# Recognition of a bacterial protein-tyrosine-phosphatase by an antibody Fv: a case study in side-chain substitution

The target is a protein-tyrosine-phosphatase from Enterobacteriaceae, an enzyme of the class that removes phosphate from tyrosine residues; the sequence studied may be one domain of it. The structures and binding outcomes described here are all computed, and none has been measured.

Target sequence: MGGITLRHILVVCTGNICRSPAAAGLLAAQLEGNVASAGIHALSGHRADARAMRLAERRGVSLYGHQARQLTRQMCRHSDLILAMERGHIGYIANMAPEALGKTLLLGHWLDSPEIADPWQESDARFEQIFSHIERAVGRWVSVLNASYQHQGQR

The binder is an antibody Fv, with a heavy-chain variable domain (HC) and a light-chain variable domain (LC). Residues are counted sequentially along each chain as shown, not by an antibody numbering scheme.

Starting design: VH: QVQLVQSGAEVKKPGASVKVSCKASGYNLDGSLISWVRQAPGQGIEWMGWIFFYSGTTNYAQKVQGRVTMTTDRSTSTAYMDLRSLRSDDTAVYYCARWQNMYNSEGGFRGTTVVWGQGTTVTVSS VL: DVVMTQSPLSLPVTLGQPASISCRSSQSFLSSNVITTFNWFQQRPGQSPRRLIYKISNRDSGVPDRFSGSGSGTDFTLKISRVEAEDVGFYYCMQQIYGPYTFGGGTKVEIK

The predicted pose of the binder on its target:
């Protein structure tokens, strides 16, 4: 993807309180572009889940300012890259904003287990496993995207 | 303009404790990460730890682990750093720094801002 | 801990001339999620530190365009294209992904 600057990344999950706020916060701490999040069935106006906040804070990332919001077609159009947790999220986007499908990938695209499970109402231990899964996925995206940024920034 | 005002200079004997305060003027700190660093005379800057103001989640530097406690008071927008069992090599200027997430009008994270307190000189001498 | 090694430790410069400060980390930032948390700070004598550069190459608000940051992997550079009298002081690199957050040893910039 030579010569294209990724200025707007949108991370999508279901409720926009657990997975996508955490992933967006971790990405934004490590990328030059803007990173936002939304949910396909968002708990609009809610803060990030307390466990997601705690786990992100252990990485030095605050989710305090997060407010859950419903994914819109306009958000999809304005994004350069859309990162979803599950293939079902991609299916929702394809129905709502088919023009965005070509820029929609799984957050876990670079991993052997590319879909990231919903931690809602899971045990603390399971929540931690899913958060670790998010961290690994984010790490791979940061590596790929920062290689592109460094090439462009050196010019 | 956002300011962080720290408590005044302290002179302490070895074995004592010191508690440095860091107060925000004109805003609250609920969304902030408060970092504490110190700078010994003629030396570089050393990170001591941080605290998330709202949640109280902390992370302490290994060198001071067990001797430091960081706390917050949301009602006064004040962060505290308490360093116990002082030694002469704890003599330094102590700074707090506020790190705050910035968001655009679309809710996207833009990065962080940082504002420093003026510093608090702590002298530990026998 | 990630060790940040700066060079030079002292940098006498002539007004209007360029200055360059190097920082090397003990851990590569390209292969991890730390690349965007590399910062440069300025500290004038008797003052608190001031951030100049964040995320390797982004100037903080109000920082003159004569300051630029670059680097990758383990090697990072702060450049001042034309040194002004107000640029005298100490400069520190810093990483802040892994606790402890660590600073370089500092570089003293002074007018000769």
């Amino acid at each position: 993807m030579g010569g294209i600057t990724l200025r707007h990344i949108l991370v999508v999950c279901t409720g926009n309180i657990c997975r996508s706020p955490a992933a967006a916060g971790l990405l934004a701490a490590q990328l030059e572009g803007n990173v936002a999040s939304a949910g396909i069935h968002a708990l609009s106006g809610h803060r990030a889940d307390a466990r997601a906040m705690r786990l992100a804070e252990r990485r030095g990332v605050s989710l305090y300012g997060h407010q859950a919001r419903q994914l819109t077609r306009q958000m999809c159009r304005h994004s350069d890259l859309i990162l979803a947790m599950e293939r079902g999220h991609i299916g929702y986007i394809a129905n709502m904003a088919p023009e965005a499908l070509g820029k929609t990938l799984l957050l876990g695209h670079w991993l052997d287990s590319p879909e990231i499970a919903d931690p809602w109402q899971e045990s603390d231990a399971r929540f931690e496993q899913i958060f670790s899964h998010i961290e690994r996925a984010v790490g791979r995206w940061v590596s790929v995207l920062n290689a592109s940024y460094q090439h462009q920034g050196q010019r | 303009q956002v300011q962080l005002v720290q408590s005044g200079a302290e002179v302490k004997k070895p074995g004592a404790s010191v508690k440095v305060s860091c107060k925000a003027s004109g805003y609250n700190l609920d969304g902030s990460l408060i970092s504490w660093v110190r700078q010994a005379p003629g030396q570089g800057i050393e990170w001591m730890g941080w605290i998330f103001f709202y949640s109280g989640t902390t992370n302490y530097a290994q060198k001071v682990q067990g001797r430091v406690t960081m706390t917050t008071d949301r009602s006064t927008s004040t962060a505290y750093m308490d360093l116990r069992s002082l030694r002469s090599d704890d003599t330094a200027v102590y700074y707090c720094a506020r790190w705050q997430n910035m968001y655009n009008s679309e809710g996207g994270f833009r990065g962080t801002t940082v504002v420093w307190g003026q510093g608090t000189t702590v002298t530990v001498s026998s | 801990d990630v060790v940040m090694t700066q060079s030079p430790l002292s940098l006498p410069v002539t007004l209007g001339q360029p200055a360059s400060i190097s920082c090397r980390s003990s851990q590569s930032f390209l292969s991890s999620n730390v690349i965007t948390t590399f910062n440069w700070f300025q500290q004038r004598p008797g003052q608190s530190p001031r951030r100049l550069i964040y995320k390797i190459s982004n100037r903080d608000s109000g920082v003159p365009d004569r300051f630029s940051g670059s680097g990758s992997g383990t090697d990072f550079t702060l450049k001042i294209s034309r040194v002004e009298a107000e640029d005298v002081g100490f400069y520190y690199c810093m990483q802040q992904i892994y606790g402890p957050y660590t600073f370089g040893g500092g570089t003293k910039v002074e007018i000769k």

In the starting model, HC CDR2 covers the target's Glu57 and the loop that follows it. HC Phe52 lies against Glu57, Gly60, Val61 and Ser62, while HC Ser55 and Thr57 hydrogen-bond to Glu57. HC Asp30 and Tyr54 rest on target Tyr64. In HC CDR3, the Asn101 side chain bonds to the backbone of Ser62, and Phe109 pairs backbone to backbone with Val35. The light chain holds the other flank: the LC Lys55 side chain reaches the backbone of Ala28 and Leu31, LC Ser57 bonds to Glu32, and LC Leu30, Gly71 and Ser72 meet Gln150.

Each candidate below is compared with the reference, meaning the best design so far. The starting design is the first reference.

1. The first candidate carries LC Y98G, in CDR3. It is predicted to bind better than the reference, and becomes the new one. Tyr98 has no lasting contact with the target; Gly98 lightly touches target Arg59 and Gly60. A plausible reading is that a bulky ring earning nothing here gives way to a residue small enough for the loop to sit close.

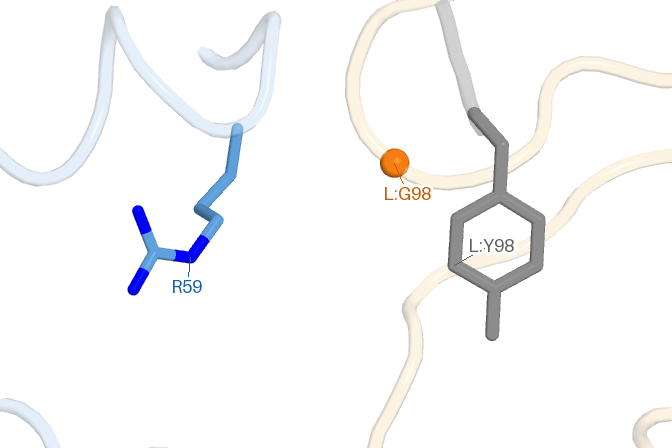
LC Y98G near target Arg59, with the old side chain in gray, the new one in orange and the target in blue. In every panel, a dashed line is a polar contact in that particular model; the description keeps to bonds found in a majority of the models.

2. LC I35V trims one carbon from a CDR1 side chain. The calculation sees no real difference, so Ile35 stays in the reference. Ile35 lies against target Leu26 and Gln30, whereas Val35 keeps only Gln30. Both side chains are nonpolar and similar in size, which probably explains the small effect.

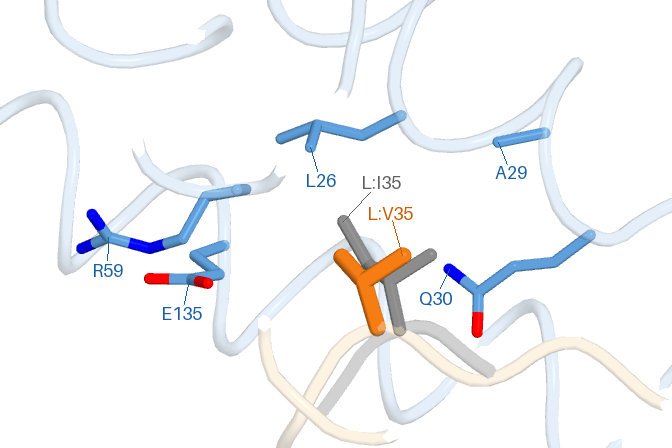
LC I35V beside target Leu26, Ala29, Gln30, Arg59 and Glu135.

3. HC M102P falls in CDR3. The substitution is expected to help, and Pro102 is carried forward. Met102 has no lasting contact, and Pro102 itself only brushes target Ala28 and Ala29. The larger change is next door: HC Tyr103 leaves Gly65, settles on Ala24 and Gly25, and hydrogen-bonds to Ser37. In exchange, the HC Glu106 backbone loses its bond to Arg69, and HC Phe109 leaves Ala28. The gain may therefore come mostly from the better-placed tyrosine.

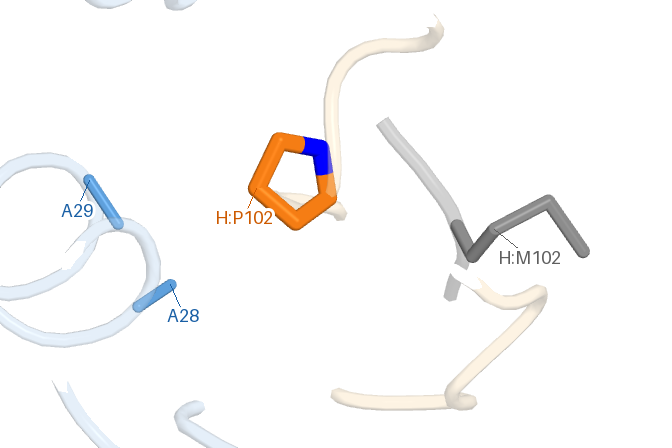
HC M102P near target Ala28 and Ala29, with the old binder laid onto the new pose.

4. Four substitutions arrive together: HC G31D in CDR1, HC E106S in CDR3, LC I35V in CDR1 and LC P100T in CDR3. The combination is predicted to be advantageous, and all four enter the reference. HC Asp31 rests more fully on target Tyr64 than Gly31 does. HC Ser106 makes only slight contact with Ala36 and Arg69, where Glu106 lies firmly on Arg69. LC Val35 touches Leu26, Gln30 and Arg59, and LC residue 100 has no lasting contact in either form. I35V alone made no difference on an earlier reference, but nothing here divides the credit among the four.

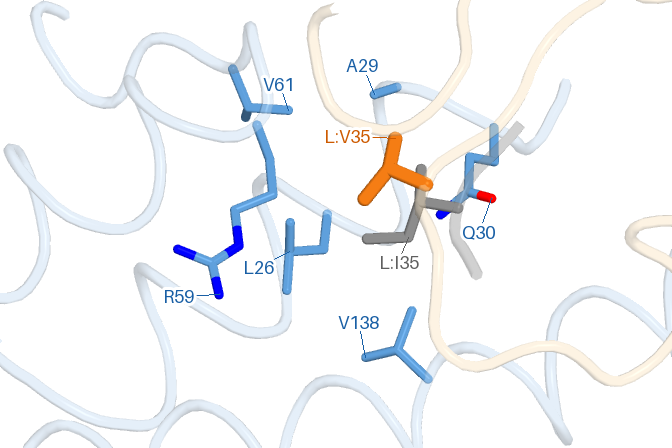
LC I35V, one of four joint substitutions, beside target Leu26, Ala29, Gln30, Arg59, Val61 and Val138.

5. HC F52A + G108R changes CDR2 and CDR3 at once. This candidate is expected to be a weaker binder, and the reference stands. Phe52 covers target Glu57, Gly60, Val61 and Ser62; Ala52 keeps only Glu57. Arg108 touches Asn34 as slightly as Gly108 does. HC Tyr103 and Ser105 also lose contacts with His66, while HC Asp31, Leu33 and Trp50 pick up new ones. The lost aromatic surface is the likelier cause, though the pair was not separated.

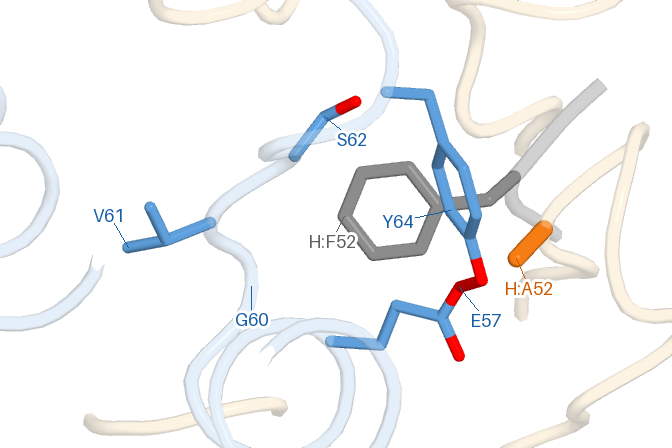
HC F52A at target Glu57, Gly60, Val61, Ser62 and Tyr64.

6. HC S106W puts a large aromatic residue into CDR3. It is predicted to be tolerated without gain, and Ser106 remains. Ser106 slightly touches target Ala36 and Arg69; Trp106 lies squarely on Arg69. The extra contact appears to buy nothing, perhaps because this position is at the margin of the interface.

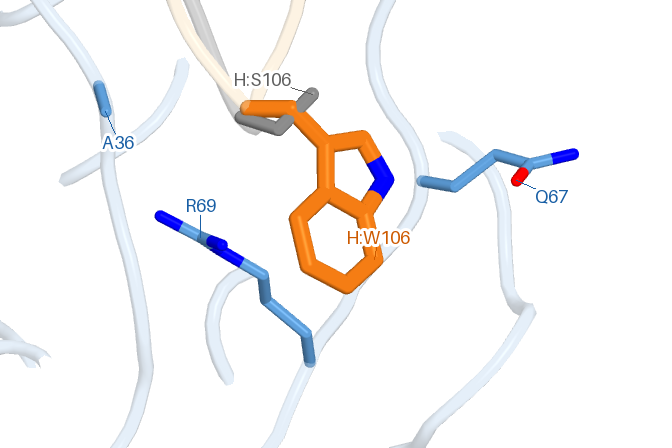
HC S106W beside target Ala36, Gln67 and Arg69.

7. HC Y54F + Y103F + S105D + F109V alters one CDR2 residue and three in CDR3. The set is disfavored by the calculation and is not adopted. Phe54 still rests on target Tyr64, and Val109 touches Asn34 more fully than Phe109. Asp105 keeps its backbone pairing with Ser37 and adds bonds to Ser37 and His66, but gives up the one to the backbone of Gln67. Phe103 stays among Ala24, Gly25, Leu63 and His66, yet loses Tyr103's hydrogen bonds to Ser37 and His66. That missing hydroxyl is a reasonable suspect, but four simultaneous changes prove no single cause.

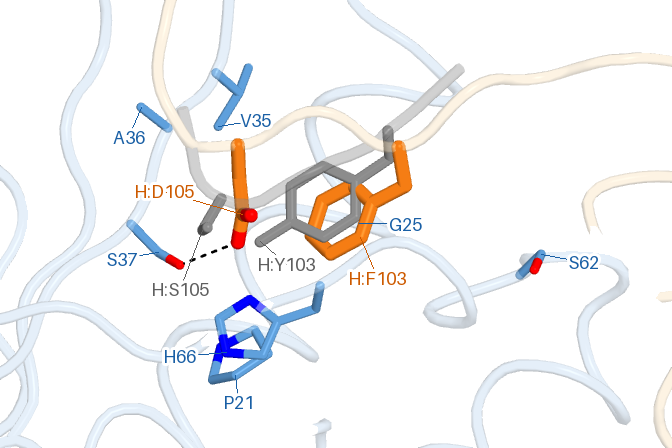
HC Y103F and S105D among target Pro21, Gly25, Val35, Ala36, Ser37, Ser62 and His66.

8. HC D30S replaces a charged CDR1 residue with a small neutral one. Predicted binding is essentially unchanged, and Asp30 is retained. Both residues rest on target Tyr64. Since the contact survives without the charge, the charge itself is probably of little importance here.

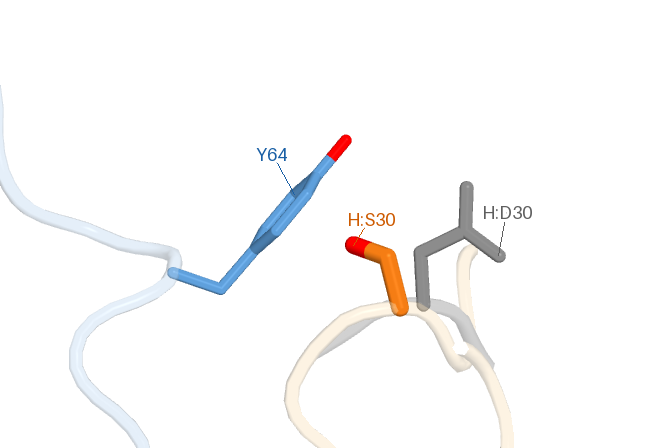
HC D30S against target Tyr64.

9. HC D31S + LC V34M touches CDR1 of both chains. The pair comes out level with the reference, which is kept. HC Ser31 has a lighter hold on target Tyr64 than Asp31, and LC residue 34 grazes Gln30 as either valine or methionine. Asp31's fuller contact therefore seems to carry little weight, unless the two changes offset each other.

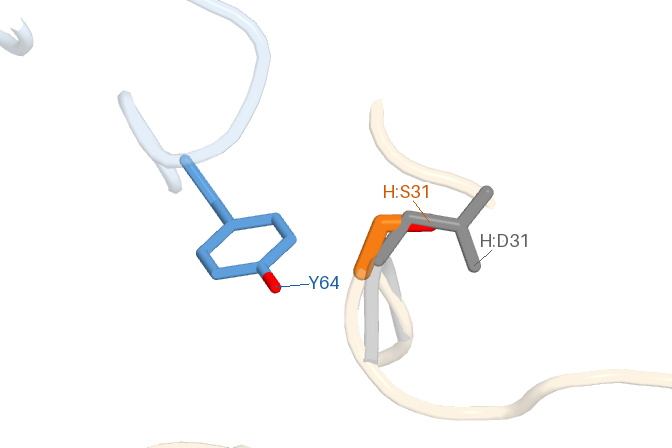
HC D31S against target Tyr64.

10. LC N33A removes a polar side chain from CDR1. The substitution is predicted to be neutral, so Asn33 stays. Asn33 lies against target Arg136, while Ala33 only skims Glu135. Asparagine has no charge to offer the arginine, which may be why its loss costs so little.

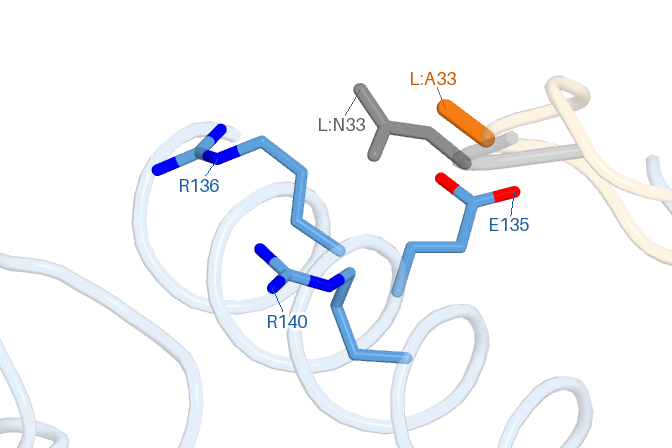
LC N33A near target Glu135, Arg136 and Arg140.

11. HC S106D + LC S31D adds a negative charge to each chain. The calculation again finds no meaningful change, and neither is adopted. HC Asp106 touches target Ala36 and Arg69 as lightly as Ser106 does, and LC Asp31 gives up slight contacts with Arg140 and Ser143. Opposite charge near Arg69 would be expected to help, but the model shows no salt bridge there.

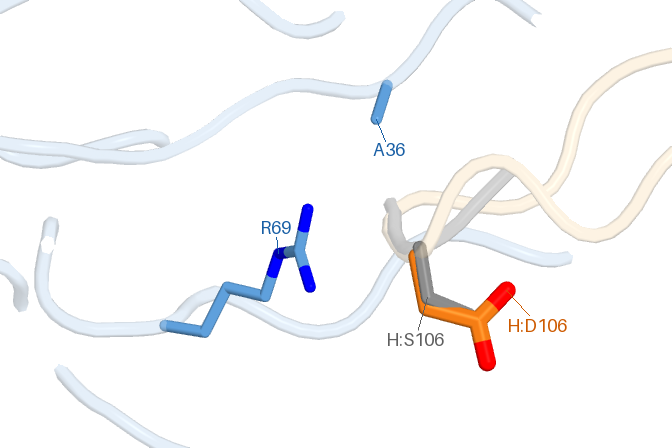
HC S106D near target Ala36 and Arg69.

12. HC D31E + Y103I + G107L + LC S57V spans three heavy-chain positions and one in LC CDR2. The candidate is expected to be a much weaker binder, and the reference is unchanged. HC Glu31 still rests on target Tyr64, HC Leu107 keeps only a slight touch on Asn34, and LC Val57 gains contact with Tyr149. The striking change is at HC 103, where Tyr103 has five target neighbors and hydrogen bonds to Ser37 and His66, but Ile103 merely grazes Ser62. Isoleucine offers neither ring nor hydroxyl, a likely but unisolated reason for the large drop.

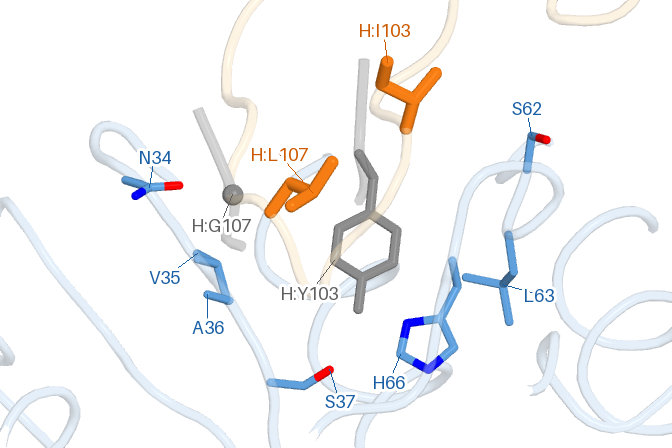
HC Y103I and G107L among target Asn34, Val35, Ala36, Ser37, Ser62, Leu63 and His66.

13. HC W50G + LC N33D pairs a large-to-small change in HC CDR2 with a new charge in LC CDR1. Together they are predicted to bind better, and both join the reference. HC Trp50 gives up its contact with target Gly60, and Gly50 makes none. Nearby, the HC Thr58 backbone now bonds to Arg58, the HC Asn59 side chain bonds to the backbone of Glu57, and LC Gly99 pairs backbone to backbone with Arg58. LC Asp33 stays on Arg136, now with a charge opposite to the arginine's. Relief of bulk and better charge matching are both plausible, and the pair does not tell them apart.

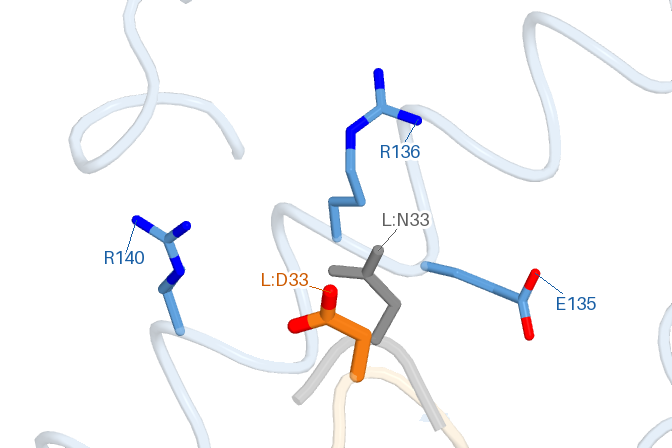
LC N33D near target Glu135, Arg136 and Arg140.

14. LC G99D adds a side chain in CDR3. Alone, it is predicted to be damaging, and Gly99 is kept. Asp99 lies against target Arg58, but the backbone pairing that Gly99 makes with Arg58 is gone, as is HC Asn59's bond to the backbone of Glu57. HC Asp30 gains a bond to Tyr64. Opposite charge evidently does not repay what is lost, perhaps because even a modest side chain is too large here.

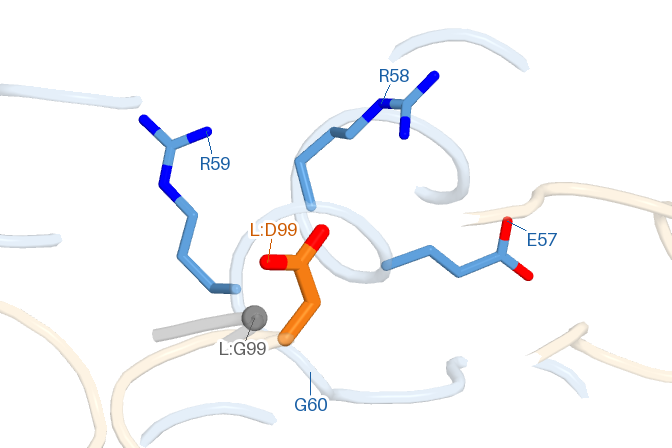
LC G99D near target Glu57, Arg58, Arg59 and Gly60.

15. HC Y103D + LC G98R introduces a charge into CDR3 of each chain. The candidate is predicted to bind worse, and the reference holds. HC Asp103 has no lasting contact, and HC Ser105 loses its pairing with target Ser37, its contact with His66 and its bond to the backbone of Gln67. LC Arg98 forms a salt bridge with Glu135 but sits close to Arg59, which has the same charge. Loss of the tyrosine's contacts probably matters, though the effect of Arg98 cannot be separated from it.

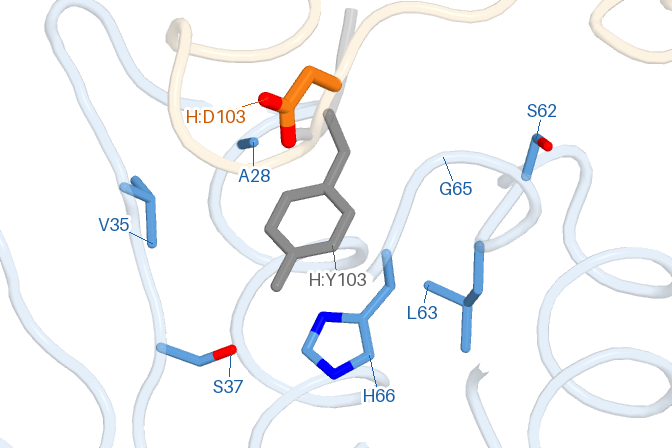
HC Y103D among target Ala28, Val35, Ser37, Ser62, Leu63, Gly65 and His66.

16. HC D30N swaps a CDR1 acid for its neutral near-twin. The calculation treats the two as equivalent, and Asp30 remains. Asn30, like Asp30, rests on target Tyr64. The similar size and polarity of the two residues fit this result.

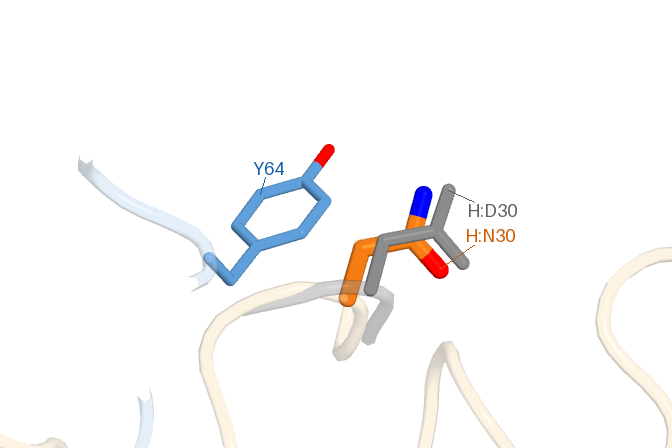
HC D30N against target Tyr64.

17. HC F52L returns to the CDR2 phenylalanine, this time alone. It is strongly disfavored by the calculation, and Phe52 stays. Leu52 keeps target Glu57 but loses Gly60, Val61 and Ser62. The HC Thr58 and Asn59 bonds to Arg58 and Glu57 disappear too, as does LC Val35's contact with Leu26. Leucine is nonpolar but not aromatic, so the ring's broad surface is probably what this site uses.

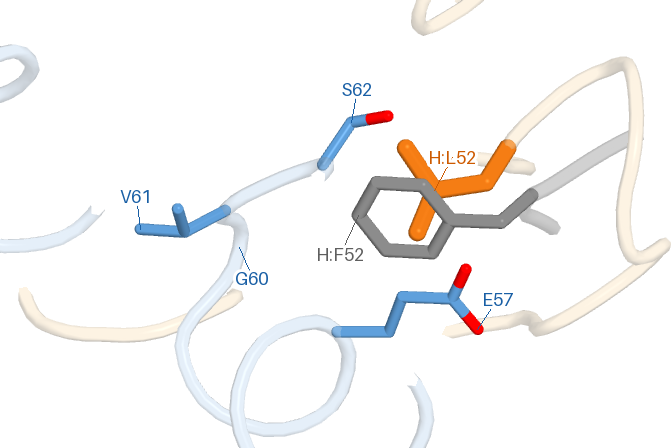
HC F52L at target Glu57, Gly60, Val61 and Ser62.

The best design overall is the candidate of paragraph 13. It differs from the start by HC G31D, W50G, M102P and E106S, and by LC N33D, I35V, Y98G and P100T. It is predicted to bind far better than the starting design, and its modelled interface is confident.

Final design: VH: QVQLVQSGAEVKKPGASVKVSCKASGYNLDDSLISWVRQAPGQGIEWMGGIFFYSGTTNYAQKVQGRVTMTTDRSTSTAYMDLRSLRSDDTAVYYCARWQNPYNSSGGFRGTTVVWGQGTTVTVSS VL: DVVMTQSPLSLPVTLGQPASISCRSSQSFLSSDVVTTFNWFQQRPGQSPRRLIYKISNRDSGVPDRFSGSGSGTDFTLKISRVEAEDVGFYYCMQQIGGTYTFGGGTKVEIK

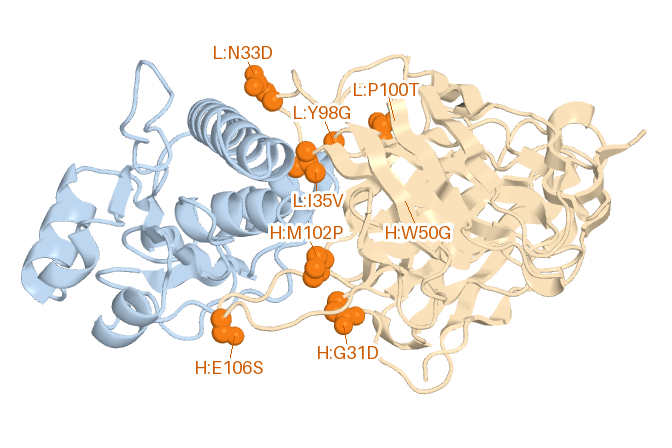
The whole final complex, with the target in pale blue, the binder in pale orange and the side chains that differ from the start as orange spheres.

**What this target wants from a binder**

The predictions favor a large aromatic residue at HC 52, set against Glu57 and the Gly60 to Ser62 loop. Leucine there is much worse on its own, and alanine is worse in company. They also favor tyrosine at HC 103, which combines a ring for the Ala24, Gly25 and Leu63 surface with a hydroxyl for Ser37 and His66. Phenylalanine, isoleucine and aspartate all appear in weaker candidates, though never alone.

Around these anchors, HC Ser55, Thr57 and Asn59 supply polar side chains to Glu57 or its backbone, HC Ser105 binds the Ser37 to Arg69 stretch, and LC Lys55 reaches the backbone of Ala28 and Leu31. Apart from Ser105, these positions were not varied, so their importance is inferred from contacts alone.

In LC CDR3, small is favored. Glycine at 98 improves on tyrosine, and glycine at 99 is better than aspartate. Arginine at 98 appears only in a weaker pair. Proline at HC 102 is also favored over methionine.

Other positions are forgiving. HC 30 accepts aspartate, asparagine or serine against Tyr64, and HC 106 accepts serine or tryptophan, with aspartate also tolerated in a pair. Aspartate at LC 33 suits Arg136 by charge, but its benefit is tied to the loss of Trp50.

What to avoid is trading the aromatic residues at HC 52 and 103 for smaller or non-aromatic ones, crowding the LC 98–99 turn, and assuming that a charge placed near an arginine will pay for the contacts it displaces.